# Reading a nanobody interface one edit at a time

The target is a DUF4864 domain-containing protein from Alphaproteobacteria, and the binder is a nanobody of 118 residues. Both are numbered sequentially along the chains shown here, so the nanobody positions may not match standard antibody schemes.

Target sequence: MKISLRPIALALALALAQPAAAGDAEDIQAVIGAQIRAFQADDWAQAFTFASPMIQNMFRTPDGFGRMVRGGYPMVWRPARVEAGALEEGPAGPVQIMYFETADGARYVAAYEMLMVDGAWRINGVHIRKAPDATV

Starting binder sequence: EVQLQASGGGLVQPGGSLRLSCAASGIDVDSAFMSWYRQAPGKQREVVATIFRDGSTDYQDSVEGRFTISRDMAKNTVYLQMNSLKPEDTAVYFCNAIRLDGGLKQYWGQGTQVTVSS

Predicted starting complex, target first:
Amino acid sequence: MKISLRPIALALALALAQPAAAGDAEDIQAVIGAQIRAFQADDWAQAFTFASPMIQNMFRTPDGFGRMVRGGYPMVWRPARVEAGALEEGPAGPVQIMYFETADGARYVAAYEMLMVDGAWRINGVHIRKAPDATV
Amino acid sequence: EVQLQASGGGLVQPGGSLRLSCAASGIDVDSAFMSWYRQAPGKQREVVATIFRDGSTDYQDSVEGRFTISRDMAKNTVYLQMNSLKPEDTAVYFCNAIRLDGGLKQYWGQGTQVTVSS
């Protein structure tokens, strides 16, 4: 029996929780997922809305923010795969771990520092490092 | 360690010009987002101009057309050329660098005073 599967490009299939009165992890992951979808659509106005006031001041405009993301964080701009990891408590608030894979197979671990601003979660910092490759 | 040394401030009449310099060490000016901020008395610090890693620039609306940010990679220095100065440009000006590999960590220079008055 042969099983013939058509190649399906791995679309971003972030299985974010449906809207319900979920815990902080679900709300935080929804915010991060929404920003990543805005990045993939090159919707910098929308992407900018999820940044904290501090980050908005750094880059002043959605265009400036977009230039930072494309120039410094291409793994979040055009990921081949995105997965949520653990939600941790940091000294300045919750830290959501996220995993990214680029089309060339490189893997990254990102720590998203989250801030509650007027009842909404905002992204206040992202620390990204390349994950070690598996070694033989 | 990263160090930013801002200089070039002074007293100038309206319509005059100044050139600020920000000498960097411990960071390459073409590997970071380099910005000039200013803080007027009783006001919050605000970004005035940014030069991105690719050399493109962004300006606050109130200074666009009058101020020019530039960099010299050989001297590892960022400049702010300020023309057609107005009294409302009076502030302490600060150089800022943002490193991408450190989660948008900011580094600040000491301020240099710019005073525009007759």
């Amino acid at each position: 029996m042969k099983i013939s599967l058509r190649p399906i490009a791995l679309a971003l299939a972030l299985a974010l929780a449906q809207p319900a009165a979920a815990g902080d992890a679900e709300d935080i992951q929804a915010v991060i997922g929404a920003q990543i979808r805005a990045f993939q659509a090159d919707d910098w106005a929308q992407a900018f809305t999820f940044a904290s006031p501090m980050i908005q001041n750094m880059f002043r405009t959605p265009d400036g923010f977009g230039r930072m993301v494309r120039g410094g964080y291409p793994m979040v701009w055009r990921p081949a795969r995105v997965e949520a990891g653990a939600l941790e408590e940091g000294p300045a608030g919750p830290v959501q771990i996220m995993y990214f894979e680029t089309a060339d197979g490189a893997r990254y671990v990102a720590a998203y520092e989250m801030l509650m601003v007027d009842g909404a979660w905002r992204i206040n910092g992202v620390h990204i490092r390349k994950a070690p490759d598996a070694t033989v | 360690e990263v160090q930013l040394q801002a200089s070039g401030g002074g007293l100038v009449q309206p319509g005059g010009s100044l050139r600020l310099s920000c000498a960097a060490s411990g960071i390459d000016v073409d590997s970071a987002f380099m910005s000039w901020y200013r803080q007027a008395p009783g006001k919050q610090r605000e970004v005035v101009a940014t030069i991105f890693r690719d050399g493109s620039t962004d300006y606050q609306d109130s200074v666009e057309g009058r101020f020019t940010i530039s960099r010299d990679m050989a001297k590892n220095t960022v400049y702010l050329q300020m023309n057609s100065l107005k009294p409302e440009d009076t502030a302490v000006y600060f150089c800022n660098a943002i490193r991408l590999d450190g989660g948008l960590k900011q580094y600040w220079g000491q301020g240099t005073q710019v005073t525009v008055s007759s």

Structures and outcomes alike are computed, not measured: each effect comes from comparing how a structure prediction model rates the interfaces. Whether any of these designs really binds is unknown.

The modelled site is mostly helical. Target residues Ile55, Met58, Phe59, Met68 and Tyr73 offer greasy surface, Arg60 and Arg67 bring positive charge, and Gly64, Gly71 and Gly72 leave open backbone. A strand carrying Val126, His127 and Ile128 lies at the edge.

The starting binder meets this site with all three of its variable loops. In CDR1, Phe33 rests against Phe59 and Met68. In CDR2, Phe52 covers Gly64 and Arg67, Arg53 hydrogen-bonds to the backbone of Gly71, and Asp58 forms salt bridges with Arg60 and Arg67. The backbones of Thr57 and Tyr59 hydrogen-bond to Arg67 and Arg60. In CDR3, Ile98, Leu100, Leu104 and Gln106 add mostly nonpolar contacts, while framework residue Val47 leans on Arg60.

Each variant below changes the baseline, meaning the best design so far.

## 1. Leu100 to Val

Is predicted binding impaired by changing Leu100 to Val in CDR3? Not at all; it is enhanced, and this variant becomes the baseline. Leu100 lies against the target's Gly72 and Tyr73, and its backbone hydrogen-bonds to Tyr73. Val100 keeps only the contact with Gly72, so the contact list shrinks even as the prediction improves. Perhaps the smaller side chain simply fits better beside glycine, but the contacts don't settle it.

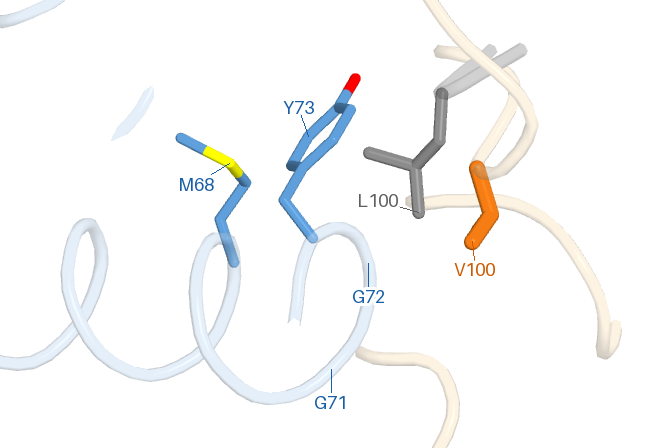
Leu100 to Val near target residues Met68, Gly71, Gly72 and Tyr73, with the old side chain in gray, the new one in orange and the target in blue. Only one of the repeated predictions is pictured each time, with dashes for its possible hydrogen bonds; some don't hold up in repeat predictions, and the text doesn't count them.

## 2. Phe52 to Leu with Asp101 to Phe

How is the modelled favourability of binding affected by changing Phe52 to Leu in CDR2 and Asp101 to Phe in CDR3? It goes down, by a large margin, so the baseline stays. Phe52 covers the target's Gly64 and Arg67, while Asp101 only grazes Ile128. In the variant, neither new side chain is placed reliably. Leucine gives up an aromatic ring and phenylalanine swaps charge for bulk; either could hurt, and this pair can't say which does.

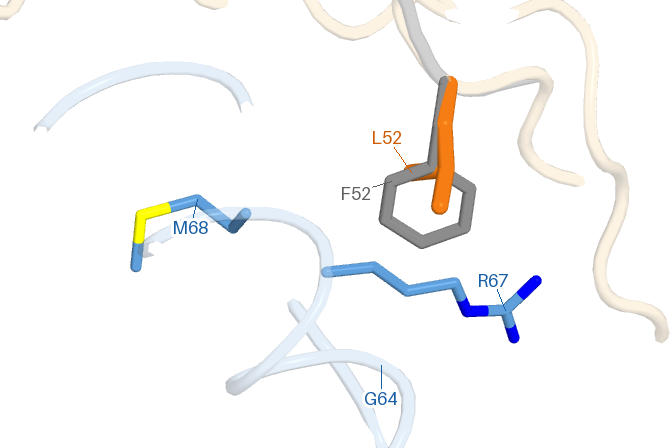
Phe52 to Leu, laid onto the earlier design's pose, near target residues Gly64, Arg67 and Met68.

## 3. Ile98 to Leu

Tell me plainly whether changing Ile98 to Leu helps or harms the binder's predicted binding. It harms it, badly, and the baseline is unchanged. Ile98, in CDR3, sits against the target's Met58. Leucine has the same number of atoms and is just as greasy, yet the model no longer places it with confidence. The likely issue is shape: isoleucine branches right beside the backbone, leucine one carbon further out.

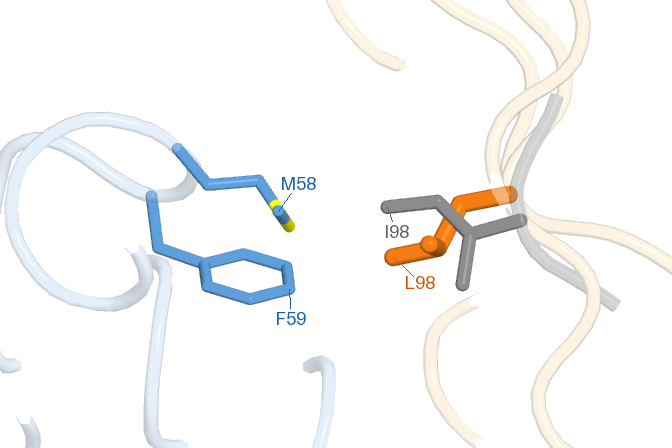
Ile98 to Leu near target residues Met58 and Phe59.

## 4. Leu104 to Ile

Is predicted binding impaired by changing Leu104 to Ile? Yes, it is impaired, and the baseline holds. Leu104 is a CDR3 residue nestled against the target's Ile55 and Phe59. Its replacement is equally nonpolar, but its position in the model is uncertain, so those contacts can't be relied on. Since greasiness barely changes, the different branching is the plausible culprit, at least with the rest of this baseline around it.

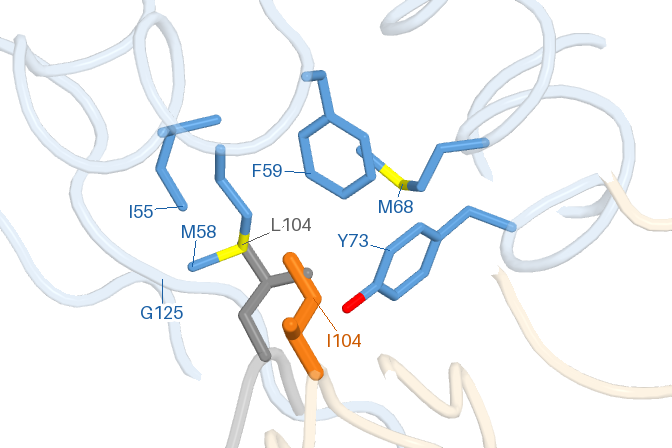
Leu104 to Ile near target residues Ile55, Met58, Phe59, Met68, Tyr73 and Gly125.

## 5. Ile98 to Leu with Lys105 to Gln

How is the modelled favourability of binding affected by changing Ile98 to Leu and Lys105 to Gln, both in CDR3? It goes down, and steeply; the baseline stays. Ile98 again gives up a dependable contact with the target's Met58. Lys105 has no steady contact to lose, and Gln105 isn't placed confidently either. Ile98 to Leu does similar damage alone, so it may account for much of this result, though the glutamine's own effect remains unknown.

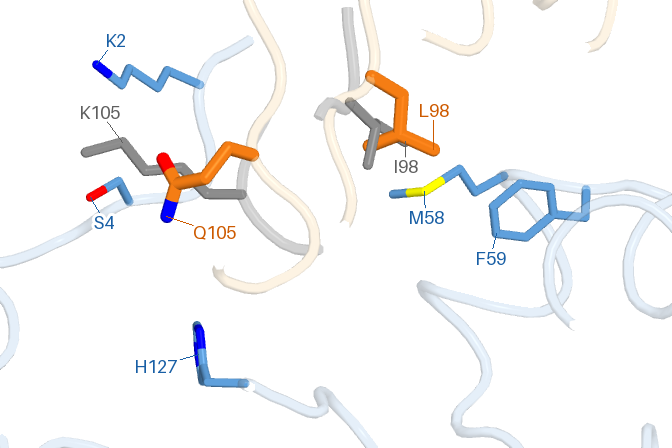
Ile98 to Leu and Lys105 to Gln near target residues Lys2, Ser4, Met58, Phe59 and His127.

## 6. Asp101 to Tyr

Tell me plainly whether changing Asp101 to Tyr helps or harms the binder's predicted binding. It harms it, and the drop is large, so the edit isn't kept. Asp101, in CDR3, makes only a glancing contact with the target's Ile128. There is little to lose there, yet with tyrosine the model can't settle on a trustworthy arrangement. The simplest inference is size: a large aromatic ring may be hard to accommodate here.

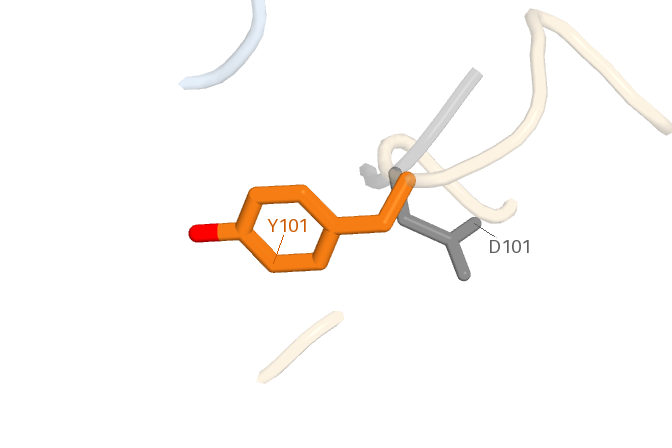
Asp101 to Tyr, with no target residue close enough to be drawn.

## 7. Phe52 to Val

Is predicted binding impaired by changing Phe52 to Val? Yes, severely, and the baseline is unchanged. Phe52 is the CDR2 side chain lying over the target's Gly64 and Arg67. Valine is nonpolar too, but much smaller and without a ring, and its pose is unreliable. The loss probably reflects missing aromatic surface, since a broad, flat ring can cover both a glycine and the side chain of an arginine.

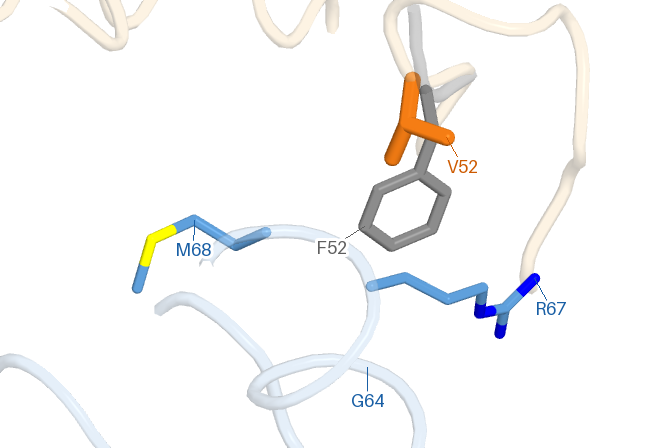
Phe52 to Val, laid onto the earlier design's pose, near target residues Gly64, Arg67 and Met68.

## 8. Asp58 to Gln

How is the modelled favourability of binding affected by changing Asp58 to Gln? It goes down sharply, and the baseline stays. Asp58, in CDR2, forms salt bridges with two target arginines, Arg60 and Arg67. Glutamine is polar but neutral, so it can't form a salt bridge with either, and the model gives it no dependable position. Losing a negative charge between two positive ones is a natural explanation.

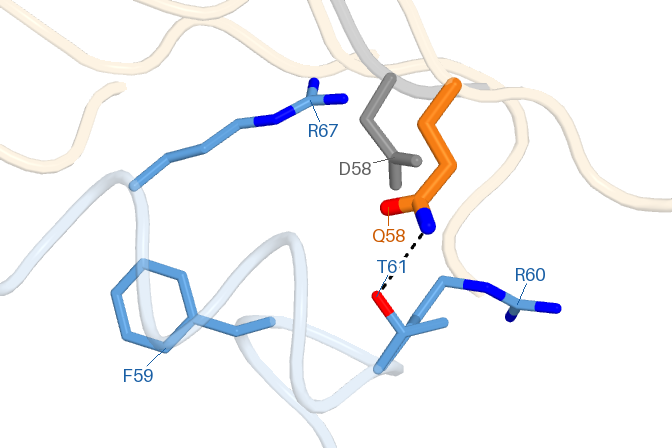
Asp58 to Gln near target residues Phe59, Arg60, Thr61 and Arg67.

## 9. Asp58 to Glu

Tell me plainly whether changing Asp58 to Glu helps or harms the binder's predicted binding. It harms it, again by a wide margin, and the edit is dropped. This time the negative charge that faces the target's Arg60 and Arg67 is retained, yet the new residue still can't be placed with confidence. Glutamate is one carbon longer than aspartate, so the site seems to need the right length as well as the charge.

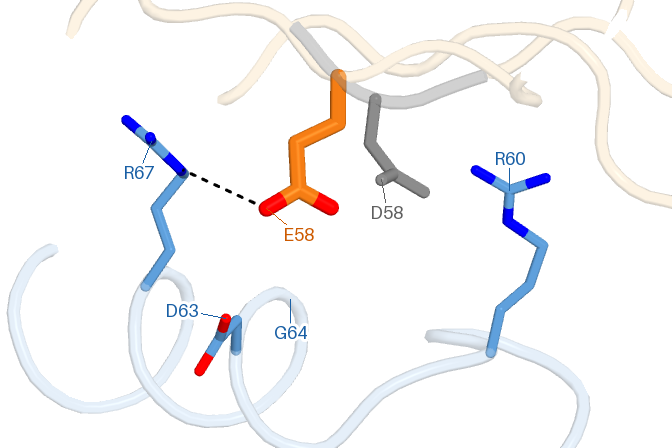
Asp58 to Glu near target residues Arg60, Asp63, Gly64 and Arg67.

## 10. Arg99 to Lys

Is predicted binding impaired by changing Arg99 to Lys? No, it is preserved at about the same level, and the baseline is kept. Arg99 belongs to CDR3 but has no lasting contact with the target, and neither does Lys99. Both are long and positively charged, so little changes. The neighbouring Ile98 picks up a contact with the target's Phe59, without any visible benefit to the prediction.

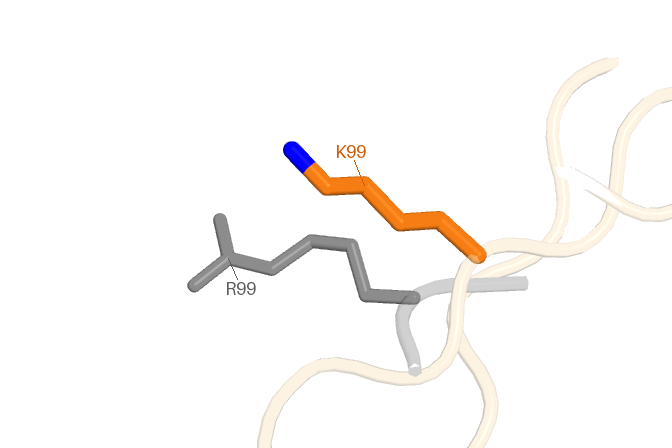
Arg99 to Lys, with no target residue close enough to be drawn.

## 11. Phe33 to Ile with Leu104 to Ile

How is the modelled favourability of binding affected by changing Phe33 to Ile in CDR1 and Leu104 to Ile in CDR3? It goes up, by a large margin, and this variant is the new baseline. Ile33 still rests on the target's Met68, while Ile104 touches Met58 and Phe59 where Leu104 touched Ile55 and Phe59. Elsewhere, Ile98 reaches Phe59, Val100 reaches Met68, and the backbones of Gly102 and Ile128 hydrogen-bond. Asp58 loses its salt bridge with Arg67.

Leu104 to Ile is unfavourable by itself in an earlier variant, so its effect depends on context. Perhaps the smaller residue at 33 makes room for it, but Phe33 to Ile isn't tested alone.

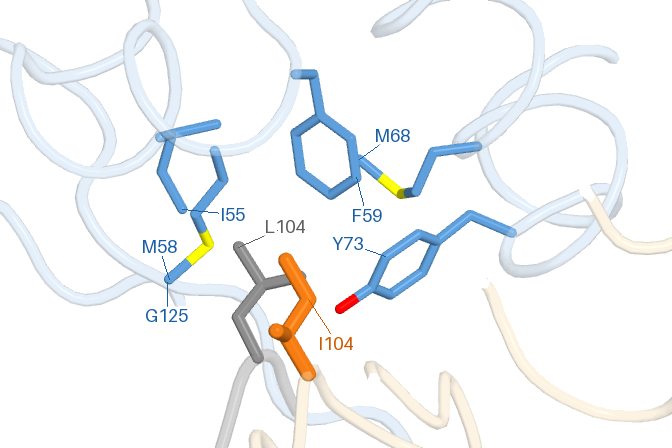
Leu104 to Ile near target residues Ile55, Met58, Phe59, Met68, Tyr73 and Gly125.

## 12. Thr57 to Gly

Tell me plainly whether changing Thr57 to Gly helps or harms the binder's predicted binding. It harms it, and the baseline stays. Thr57 is in CDR2, and its backbone, not its side chain, hydrogen-bonds to the target's Arg67. Gly57 has a backbone too, but that bond disappears. Glycine is the most flexible residue, so the loop may no longer hold the backbone in place.

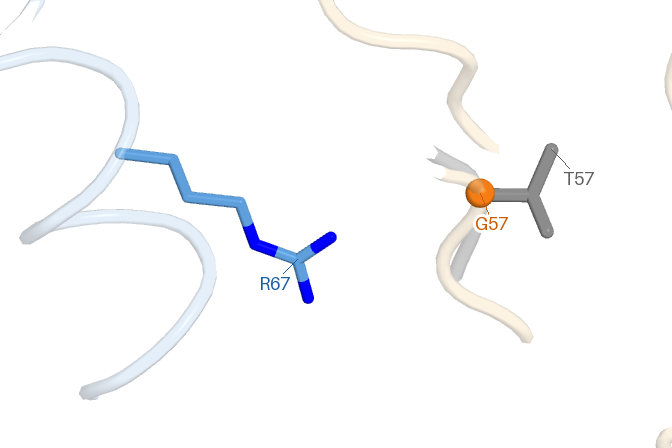
Thr57 to Gly near target residue Arg67.

## 13. Val100 to Ile with Gly103 to Pro

Is predicted binding impaired by changing Val100 to Ile and Gly103 to Pro, both in CDR3? Yes, heavily, and neither edit is carried forward. Val100 sits against the target's Met68, Gly72 and Tyr73, while Gly103 lightly brushes Tyr73, Val126 and His127. In the variant both positions become uncertain. Proline is rigid where glycine is flexible, which could disturb the loop, but isoleucine's extra bulk may matter as well, and the pair doesn't separate them.

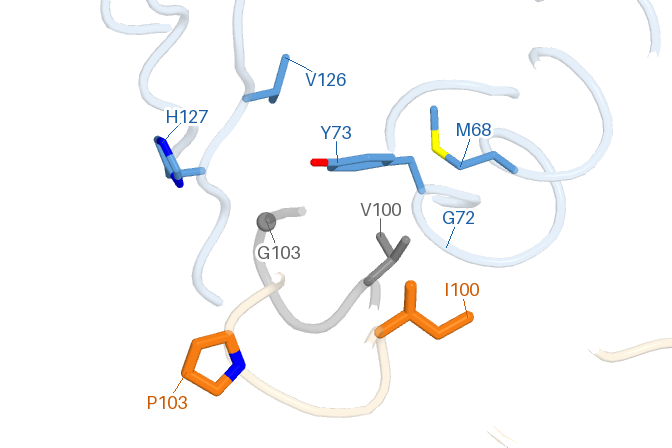
Val100 to Ile and Gly103 to Pro, laid onto the earlier design's pose, near target residues Met68, Gly72, Tyr73, Val126 and His127.

## 14. Gly103 to Asp

How is the modelled favourability of binding affected by changing Gly103 to Asp? It goes down a long way, and the baseline holds. On contacts alone this is surprising. Gly103 makes only light contact with the target's Tyr73, Val126 and His127, whereas Asp103 hydrogen-bonds to His127 and lies against it, and Ile104 gains Tyr73. These contacts don't explain the loss. It may be that any side chain is a poor fit at this glycine.

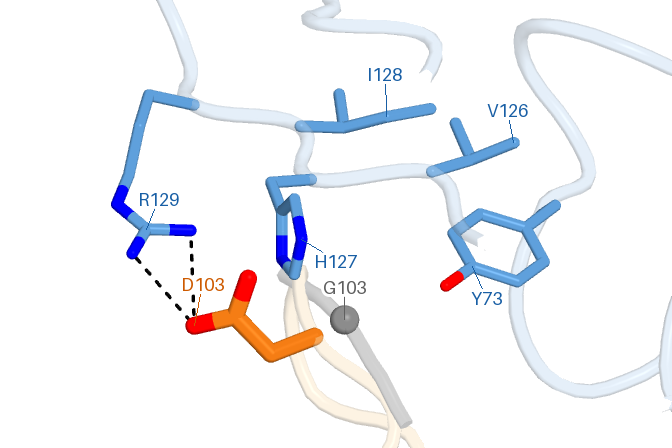
Gly103 to Asp near target residues Tyr73, Val126, His127, Ile128 and Arg129.

## 15. Ser56 to Gly

Tell me plainly whether changing Ser56 to Gly helps or harms the binder's predicted binding. It helps, and the variant becomes the baseline. Ser56, in CDR2, hydrogen-bonds to the target's Arg67 and rests against it; Gly56 hardly makes contact. In exchange, the binder's Asp54 forms a salt bridge with the same arginine. Trading a neutral partner for an oppositely charged one plausibly explains the gain.

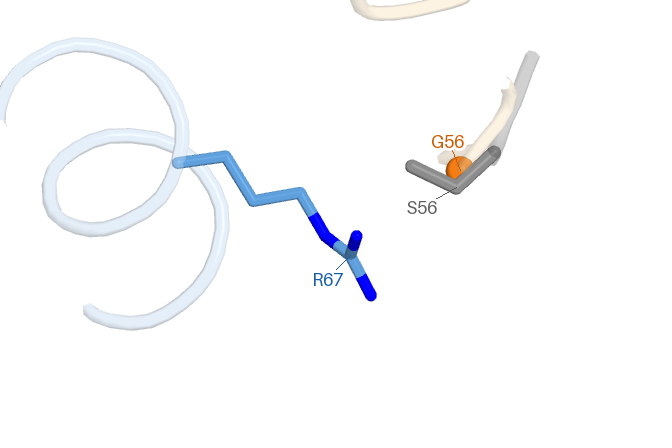
Ser56 to Gly near target residue Arg67.

## 16. Asp101 to Asn

Is predicted binding impaired by changing Asp101 to Asn? No, it is essentially preserved, and the baseline is kept. In this baseline Asp101 has no steady contact with the target, and Asn101 makes none either. The two are nearly the same size, but asparagine is neutral, so the negative charge seems to matter little here.

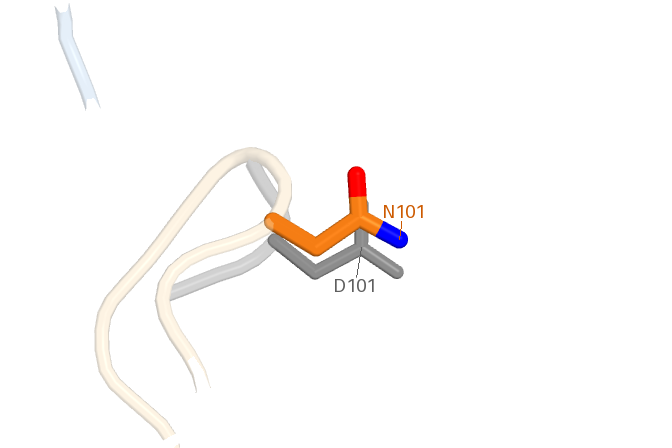
Asp101 to Asn, with no target residue close enough to be drawn.

## 17. Asp30 to Ser

How is the modelled favourability of binding affected by changing Asp30 to Ser? It is practically unaffected, so the baseline remains. Asp30 is in CDR1, without a lasting contact with the target, and Ser30 is the same. Removing a charge that has no partner across the interface would be expected to change little.

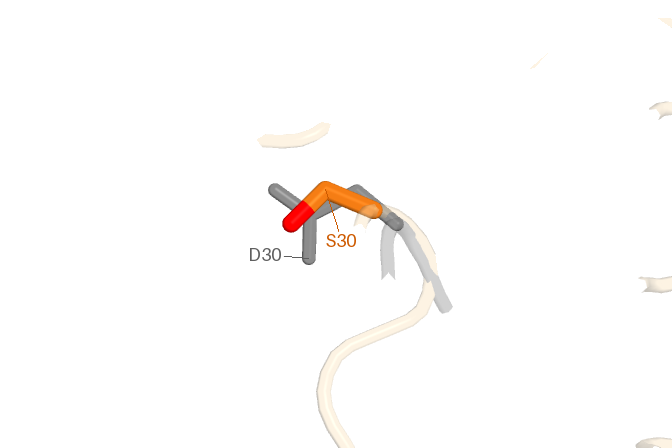
Asp30 to Ser, with no target residue close enough to be drawn.

## The final design

The overall best is the variant from Ser56 to Gly. It carries Ile33, Gly56, Val100 and Ile104, and is predicted to be far better than the start.

Final binder sequence: EVQLQASGGGLVQPGGSLRLSCAASGIDVDSAIMSWYRQAPGKQREVVATIFRDGGTDYQDSVEGRFTISRDMAKNTVYLQMNSLKPEDTAVYFCNAIRVDGGIKQYWGQGTQVTVSS

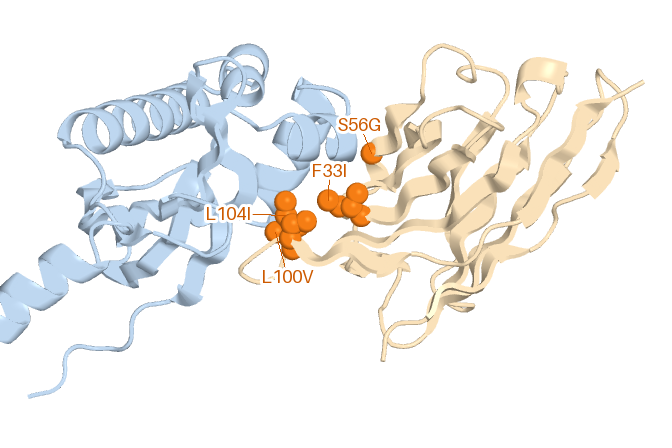
The whole final complex, with the target in pale blue, the binder in pale orange and the side chains that differ from the start as orange spheres.

## What this target wants from a binder

The predictions favor a nonpolar CDR3 against the target's Met58, Phe59, Met68 and Tyr73, with close attention to shape. Position 98 favors Ile over Leu. Position 100 favors Val over Leu, while Ile there is tried only alongside a proline. Ile at 104 looks good together with Ile33 and poor with Phe33, so those two positions are best considered together.

Around Arg60 and Arg67, they favor negative charge of the right length: Asp58, which neither Gln nor Glu replaces, and Asp54, which engages Arg67 once position 56 is glycine. Phe52 should stay aromatic; Val fails there alone, and Leu fails in a pair. Glycine suits 56 but not 57, where threonine is preferred.

Near the strand, the predictions favor leaving Gly103 alone: Asp is costly, and Pro does badly in a pair. Position 101 accepts Asp or Asn, but Tyr is harmful and Phe is suspect. Positions 30 and 99 tolerate the similar-sized or like-charged swaps tried, so they offer freedom more than gain. Val47, Arg53, Tyr59 and Gly102 also contact the target in the final model, but no variant tests them, so keeping them is the cautious choice.